# Mutating a nanobody against a spore coat protein

The target was spore coat protein F, or a similar spore coat protein, from Heliophilum fasciatum; the sequence may represent a single domain.

Target sequence: MMLTLAPHETLELHELLRSEVLTAKKLKATIPMIQDPDLKTATTNCLNARMRKINDIQQFCQSTGMLQ

Starting nanobody (VHH): EVQLVESGGGLVQPGGSLRLSCAASGRTSSINRLGWFRQAPGKGRELVASIMTIGDLEYYPDSVEGRFTISRDNAKRMVYLQMNSLRAEDTAVYYCAAQGRGSSGDEFNYWGQGTQVTVSS

Predicted starting complex, target first:
């Protein structure tokens, strides 16, 4: 059975993926400027969680052929 | 089918630097992540750097953070690992790896043959 998405679901997944990538880039740029070690650790953990989410979304999109 | 070929391994003194290269060929357009793993004798294979092809987002474990840098040249289909401030414990066979079509979860499913890096005085 082939996975299929409605057109609006495809657009929303594209927008989600783009938004998550932009957020991850902002976090990466911010982390070296953080001096409070507890905040730096928390922000780094947030970045790592977002990168895992991006990978999951990208793998889903490839399984449906959306990014090809 | 993705083929990966590493180069640049060798013998280096502690505190020295090496740059590893990985040439990718085949169906490279479906690659989601590229990475470098290492395996020391008697140990498991460990990830030392990865890069997501969307956004070029890098990841490093604490053991190499600040010392190793992954990069890629998409036009040349090359992936690099710049290793600085090398230590004896970095001695290992280094593998280039890719996650692409046919992978499951967060697994890398294409692997190179490995290149030996030895850090010794």
């Amino acid at each position: 059975m082939m996975l299929t998405l409605a057109p609006h679901e495809t657009l929303e997944l594209h927008e989600l993926l783009r938004s998550e990538v932009l957020t991850a880039k902002k976090l990466k740029a911010t982390i070296p400027m953080i001096q409070d070690p507890d905040l730096k650790t928390a922000t780094t953990n947030c970045l790592n969680a977002r990168m895992r989410k991006i990978n999951d979304i990208q793998q889903f999109c490839q399984s449906t052929g959306m990014l090809q | 089918e993705v083929q990966l070929v590493e180069s640049g391994g060798g013998l280096v003194q502690p505190g020295g630097s090496l740059r590893l290269s990985c040439a990718a060929s085949g169906r490279t357009s479906s690659i989601n992540r590229l990475g470098w793993f290492r395996q020391a004798p008697g140990k498991g294979r460990e990830l030392v750097a990865s890069i997501m092809t969307i956004g070029d987002l890098e990841y490093y474990p604490d053991s190499v953070e600040g010392r190793f840098t992954i990069s890629r040249d998409n036009a040349k289909r090359m992936v690099y690992l710049q290793m600085n401030s090398l230590r004896a414990e970095d001695t290992a066979v280094y593998y280039c790896a890719a996650q692409g079509r046919g992978s499951s979860g967060d697994e890398f499913n294409y692997w190179g043959q490995g290149t030996q890096v030895t850090v010794s005085s």

The 121-residue starting design had no reliably modelled position on the target. All structures and binding outcomes here are predictions, with no measured affinities behind them. Numbering runs sequentially along each chain, without an antibody scheme. Mutations were always in the nanobody, and each variant was compared with the template, the best design up to that point.

## 1. Leu57 and Ser103

Valine in place of Leu57 (CDR2), with glycine in place of Ser103 (CDR3), was disfavored by the calculation. Neither design settled into a dependable pose, so contacts could not explain the difference.

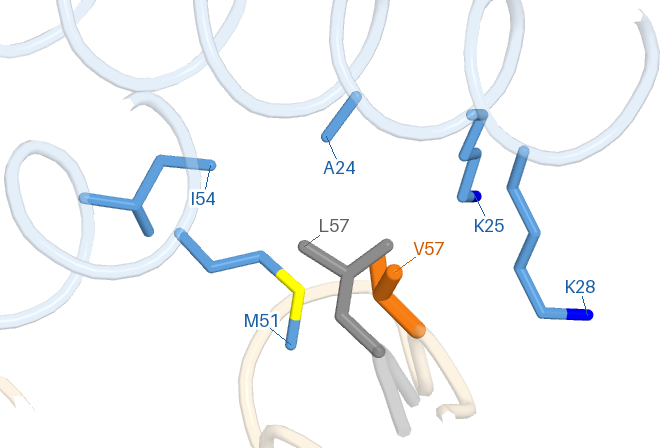
Valine replacing Leu57 near target Ala24, Lys25, Lys28 and Met51, with the old side chain gray, the new one orange and target residues blue. In every panel, a dashed line is a polar contact in that particular model; the description keeps to bonds found in a majority of the models.

## 2. Met52 and Gln99

Leucine in place of Met52 (CDR2) and asparagine in place of Gln99 (CDR3) improved predicted binding. A defined pose emerged, with Leu52 against target Met51, Ile54 and Asn55. Asn99 hydrogen-bonded to target Asn55 and touched Gln59. A hydrophobic residue met a largely nonpolar patch and an amide met other amides, although neither mutation could be credited separately. This became the template.

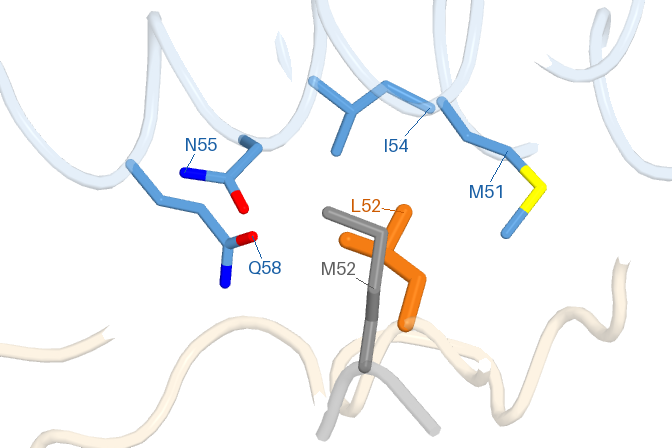
Leucine replacing Met52, beside target Met51, Ile54, Asn55 and Gln58.

## 3. Gly100 and Ser103

Tyrosine in place of Gly100 and arginine in place of Ser103, both in CDR3, were predicted to be harmful. Gly100 had grazed target Gln59 and Ser103 had hydrogen-bonded to it; now the pose became uncertain. The bulky pair may have crowded that glutamine.

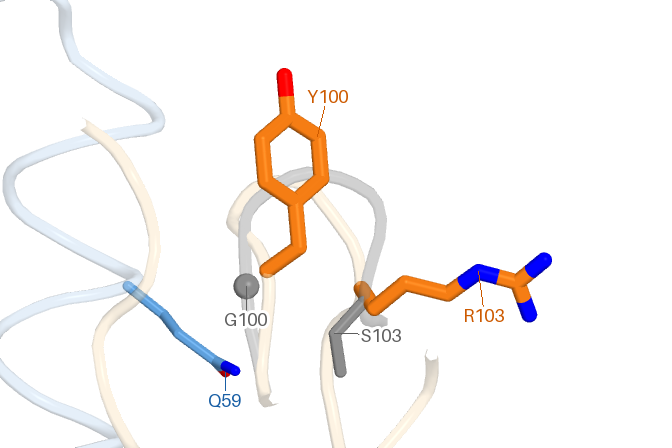
Tyrosine replacing Gly100 and arginine replacing Ser103, with target Gln59.

## 4. Ser103

With glycine in place of Ser103 alone, the modelled interaction got much stronger. The serine's hydrogen bond to target Gln59 gave way to a faint contact, but the Gly100 backbone bonded to Gln59 instead, and binder Asp106 settled against target Arg52 and Asn55. Glycine's flexibility probably let CDR3 fit better, a benefit not evident in variant 1, which lacked a defined pose. The mutation was kept.

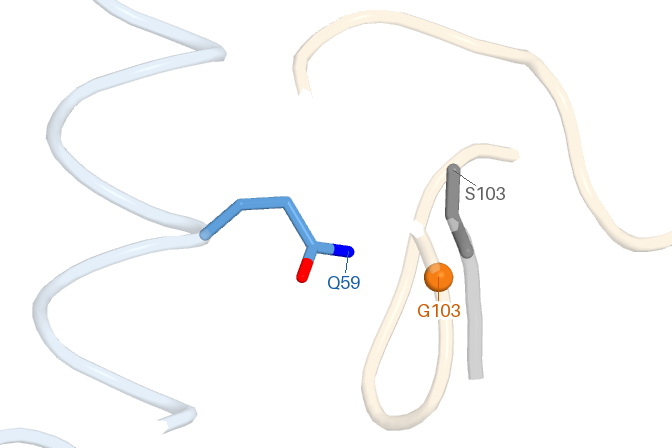
Glycine replacing Ser103, next to target Gln59.

## 5. Glu107

Tryptophan in place of Glu107 (CDR3) was expected to reduce affinity sharply. Neither side chain engaged the target consistently. Elsewhere, CDR3 gained backbone hydrogen bonds, while Leu52 lost contact with target Asn55 and Asn99 no longer rested on target Gln59. The ring may have disturbed its neighbors without finding a partner.

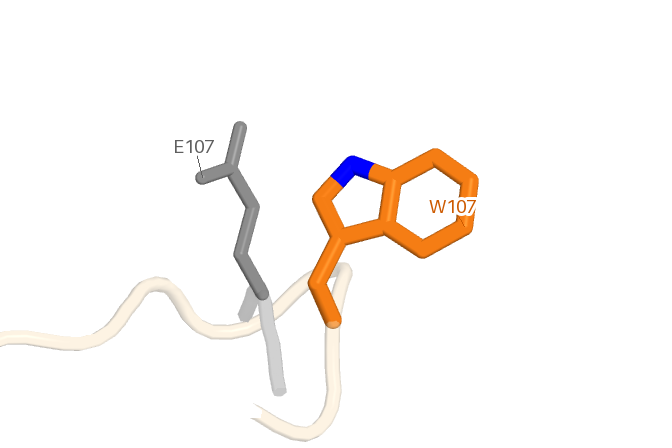
Tryptophan replacing Glu107, with no target residue near enough to draw.

## 6. Gly105

Proline in place of Gly105 (CDR3) greatly reduced predicted binding. Glycine had only brushed target Asn55, Asp56 and Gln59, whereas proline pressed against them. However, the backbone hydrogen bond from binder Ser30 to target Gln62 disappeared, as did the Leu52 contact with target Asn55. Filling this space apparently cost the fit elsewhere.

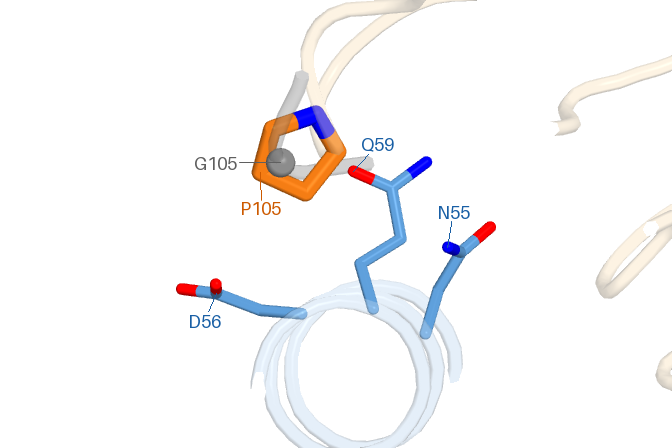
Proline replacing Gly105, beside target Asn55, Asp56 and Gln59.

## 7. Asn32

The modelled interaction got weaker with valine in place of Asn32 (CDR1). Asparagine had rested on target Gln58 and hydrogen-bonded to Gln62. Valine touched target Asn55 and Gln58, but its nonpolar side chain could not supply that bond. Binder Arg101 also lost its bond to the Gln62 backbone, which likely loosened this edge further.

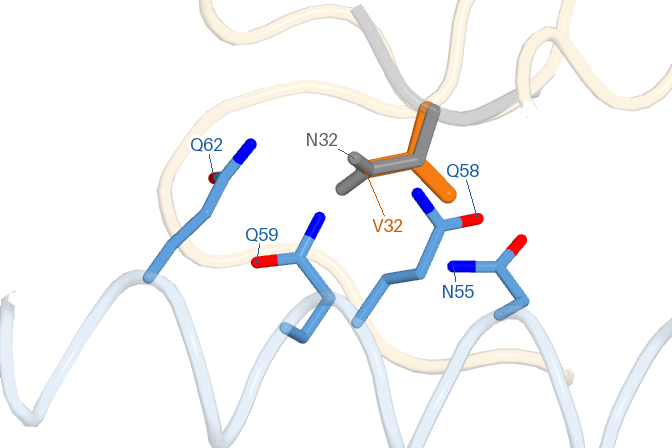
Valine replacing Asn32, among target Asn55, Gln58, Gln59 and Gln62.

## 8. Gly55 and Gly103

Serine in place of Gly55 (CDR2), with isoleucine in place of Gly103 (CDR3), was strongly disfavored by the calculation. Serine added only a glancing contact with target Val21 to glycine's with Lys25. Position 103 gained a backbone hydrogen bond to target Gln59, but binder Ile54 left target Val21 and Leu52 left target Asn55. Losing either glycine could have strained its loop.

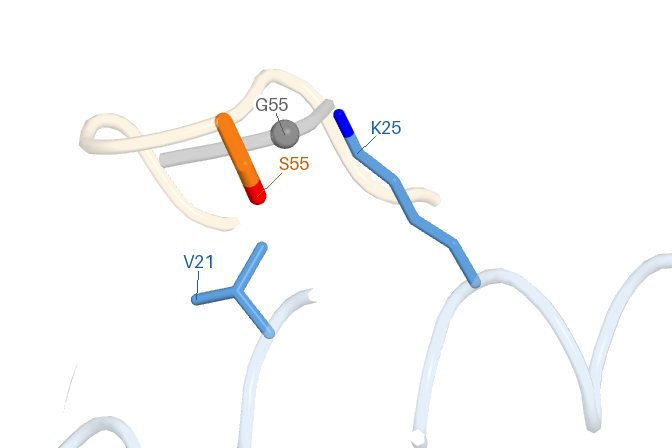
Serine replacing Gly55, near target Val21 and Lys25.

## 9. Asn32

Tyrosine in place of Asn32 was predicted to be very harmful. It retained a hydrogen bond to target Gln62 and spread its contact from Gln58 to Gln59 and Gln62. Yet Ser30 lost its bond to target Gln62, and Asn99 its close fit against Gln59. Together with the valine result, this suggested that the position needed small size as well as polarity.

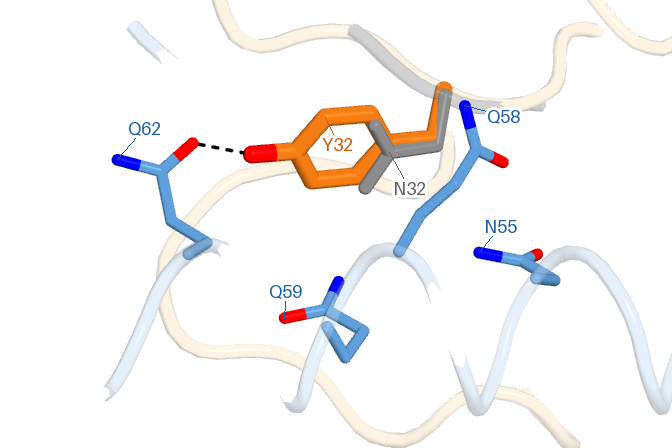
Tyrosine replacing Asn32, with target Asn55, Gln58, Gln59 and Gln62.

## 10. Leu57

Valine in place of Leu57, this time alone, was expected to enhance affinity. Leucine had lain against target Ala24, Lys25, Lys28 and Met51; valine retained only Ala24 and Met51. With contacts also lost elsewhere, the interface offered no clear explanation. Unlike variant 1, this change was made in a design with an established pose. It became the new template.

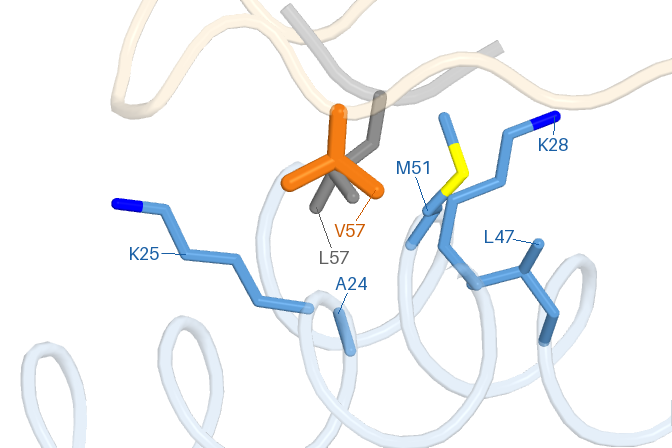
Valine replacing Leu57, near target Ala24, Lys25, Lys28, Leu47 and Met51.

## 11. Glu107

On the updated template, tryptophan in place of Glu107 reduced predicted binding. Like the glutamate, it found no lasting hold on the target. Binder Arg33 moved its hydrogen bond from target Asn55 to Asn48, and Val57 lost target Met51, so the cost seemed indirect.

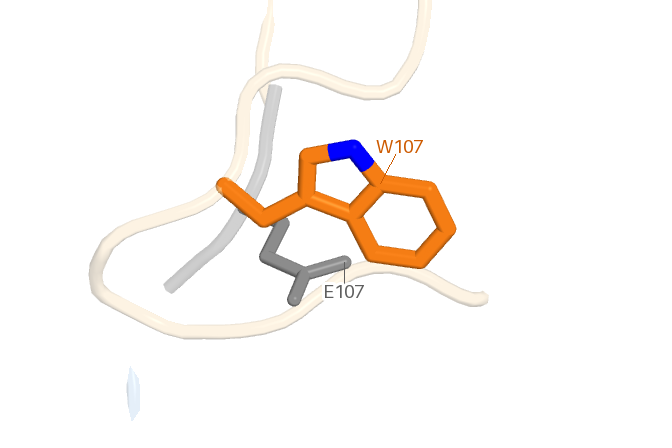
Tryptophan replacing Glu107, with no target residue within drawing range.

## 12. Ser50

With tyrosine in place of Ser50 (CDR2), the modelled interaction got far weaker. Serine had just reached target Met51, and the variant could no longer be placed reliably. There was probably too little room for an aromatic ring.

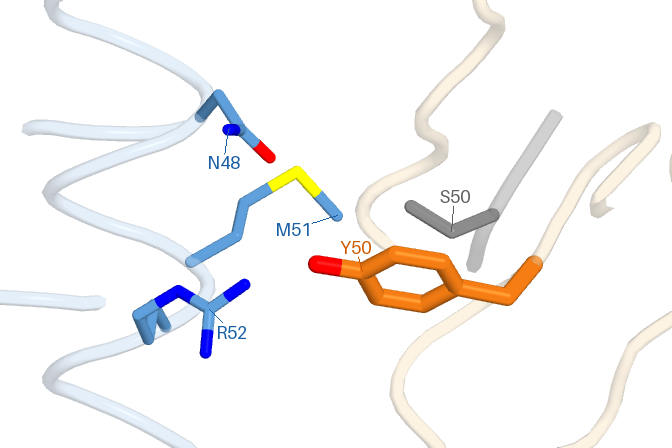
Tyrosine replacing Ser50, with target Asn48, Met51 and Arg52.

## 13. Asn32 and Gly55

Alanine in place of Asn32 and tryptophan in place of Gly55 were expected to reduce affinity substantially. Alanine lost the hydrogen bond to target Gln62 and only skimmed the nearby amides. Tryptophan covered target Leu17 and Val21, far more contact than glycine had made, but binder Ile54 lost those same residues. The ring seemed merely to displace an existing hydrophobic partner. Either mutation could have caused the decline.

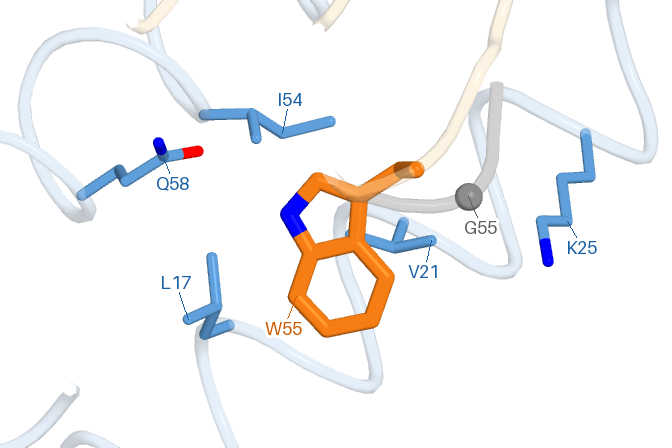
Tryptophan replacing Gly55, near target Leu17, Val21 and Lys25.

## 14. Ser50 and Gly105

The calculation heavily disfavored arginine in place of Ser50 combined with leucine in place of Gly105. Where the small residues had made light contacts, arginine hydrogen-bonded to target Asn48 and leucine lay against target Met51, Arg52 and Asn55. The pose shifted, breaking the bonds from Ser30 to target Gln62 and from framework Asp62 to target Thr41. The added bulk probably pushed the nanobody out of position.

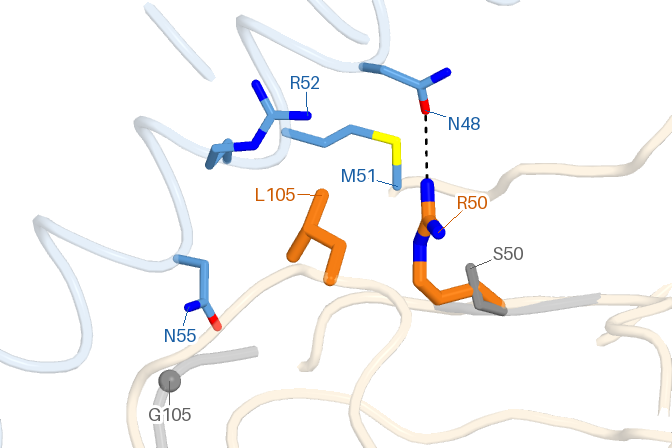
Arginine replacing Ser50 and leucine replacing Gly105 near target Asn48, Met51, Arg52 and Asn55, with the old binder laid onto the new pose.

## 15. Asn99

Predicted binding fell steeply with valine in place of Asn99. Asparagine had hydrogen-bonded to target Asn55 and Gln59, while valine merely leaned on Asn55. Binder Arg33 also lost its hold on that residue. Removing the amide likely unsettled a shared polar network.

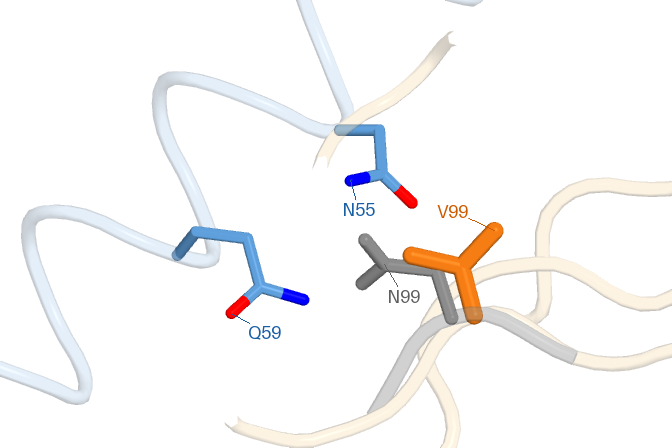
Valine replacing Asn99, beside target Asn55 and Gln59.

## 16. Gly105

Asparagine in place of Gly105 was predicted to be severely harmful. It exchanged glycine's light contacts for a firmer one with target Asp56, while binder Asp106 lost its backbone bond to that residue and its contact with target Asn55. As proline and leucine had suggested, this part of the loop seemed to have little tolerance for a side chain.

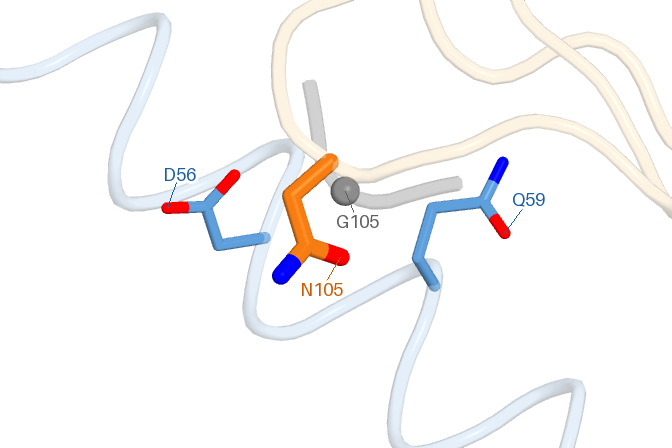
Asparagine replacing Gly105, near target Asp56 and Gln59.

## 17. Arg33 and Glu107

Serine in place of Arg33 (CDR1), together with tryptophan in place of Glu107, was favored by the calculation. Serine preserved a hydrogen bond to target Asn55 while removing a positive charge close to target Arg52. Unlike glutamate, tryptophan now lay across target Asn48, Met51, Arg52 and Asn55, and hydrogen-bonded to Asn55. Val57 traded target Met51 for Lys25 and Lys28, Leu52 also left Met51, and Asn99 gave up its bond to target Asn55.

Because tryptophan had been disfavored twice alongside Arg33, the smaller serine plausibly opened room for it. Serine was never tested alone, so its separate contribution remained unknown. Both mutations were carried forward.

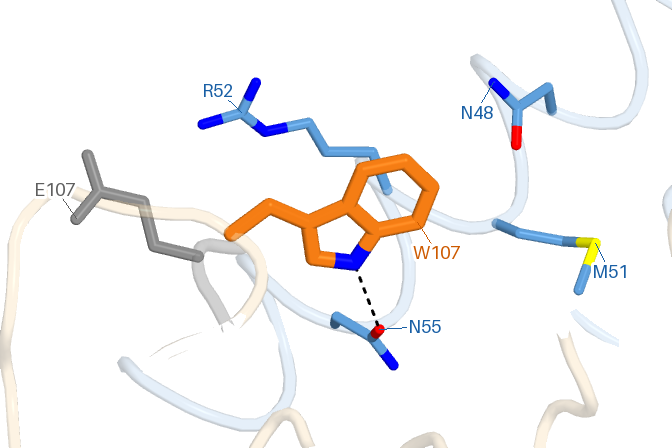
Tryptophan replacing Glu107, with target Asn48, Met51, Arg52 and Asn55.

## 18. Glu58

Aspartate in place of Glu58 (CDR2) made the modelled interaction weaker. It kept the backbone hydrogen bond to target Lys28 and added a salt bridge. However, Val57 lost contact with that lysine, and the bonds from Asn99 to target Gln59 and Arg101 to target Gln62 disappeared. Those losses may have outweighed the new charge pair.

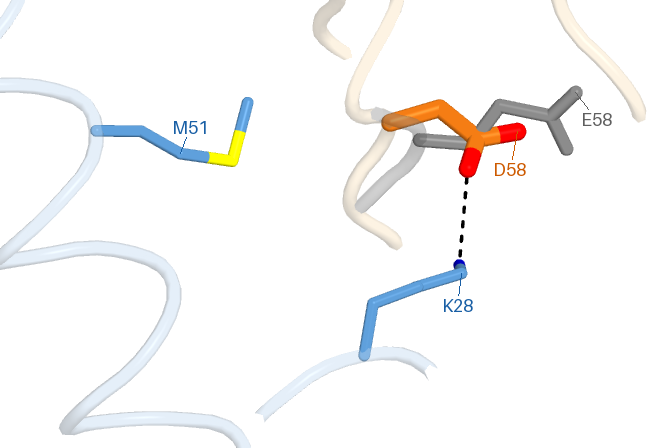
Aspartate replacing Glu58, near target Lys28 and Met51.

## The final design

Variant 17 was the best overall, with a confidently modelled interface and far better predicted binding than the start. It carried Ser33, Leu52, Val57, Asn99, Gly103 and Trp107.

Final sequence: EVQLVESGGGLVQPGGSLRLSCAASGRTSSINSLGWFRQAPGKGRELVASILTIGDVEYYPDSVEGRFTISRDNAKRMVYLQMNSLRAEDTAVYYCAANGRGGSGDWFNYWGQGTQVTVSS

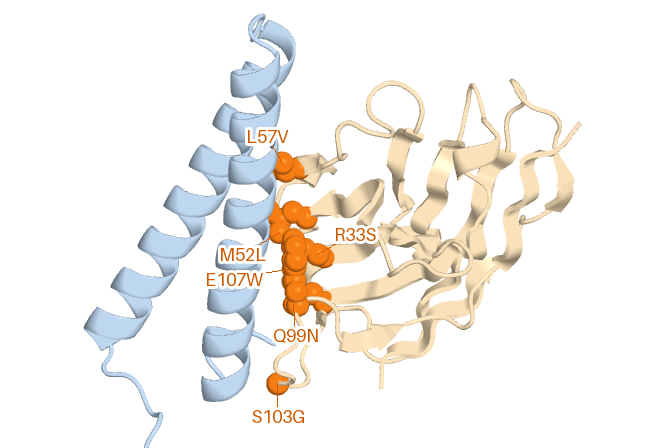
The final complex, with the target pale blue, the binder pale orange and side chains that differ from the start as orange spheres.

## What this target wants

The predictions favored compact hydrophobic residues in CDR2 against the target's helices: binder Leu52 on target Ile54, binder Ile54 on target Val21, and Val57 on target Ala24, Lys25 and Lys28. Nearby, Tyr59 covered target Thr44, Asn48 and Met51, while the Glu58 backbone bonded to target Lys28 and Asp62 to target Thr41.

The target's amide-rich stretch favored hydrogen-bonding partners, especially small ones: Ser33 for Asn55, Asn99 and the Gly100 backbone for Gln59, and Asn32, Arg101 and the Ser30 backbone for Gln62. A large aromatic at binder position 107 was favored over target Asn48, Met51, Arg52 and Asn55, but only alongside Ser33.

The calculations also favored glycine at binder positions 103 and 105. They argued against bulk at 32 or 50 and valine at 32 or 99, and, less certainly because the mutations came in pairs, against replacing Gly55 or Gly100. A new contact was often a poor trade when it disturbed those already holding the nanobody in place.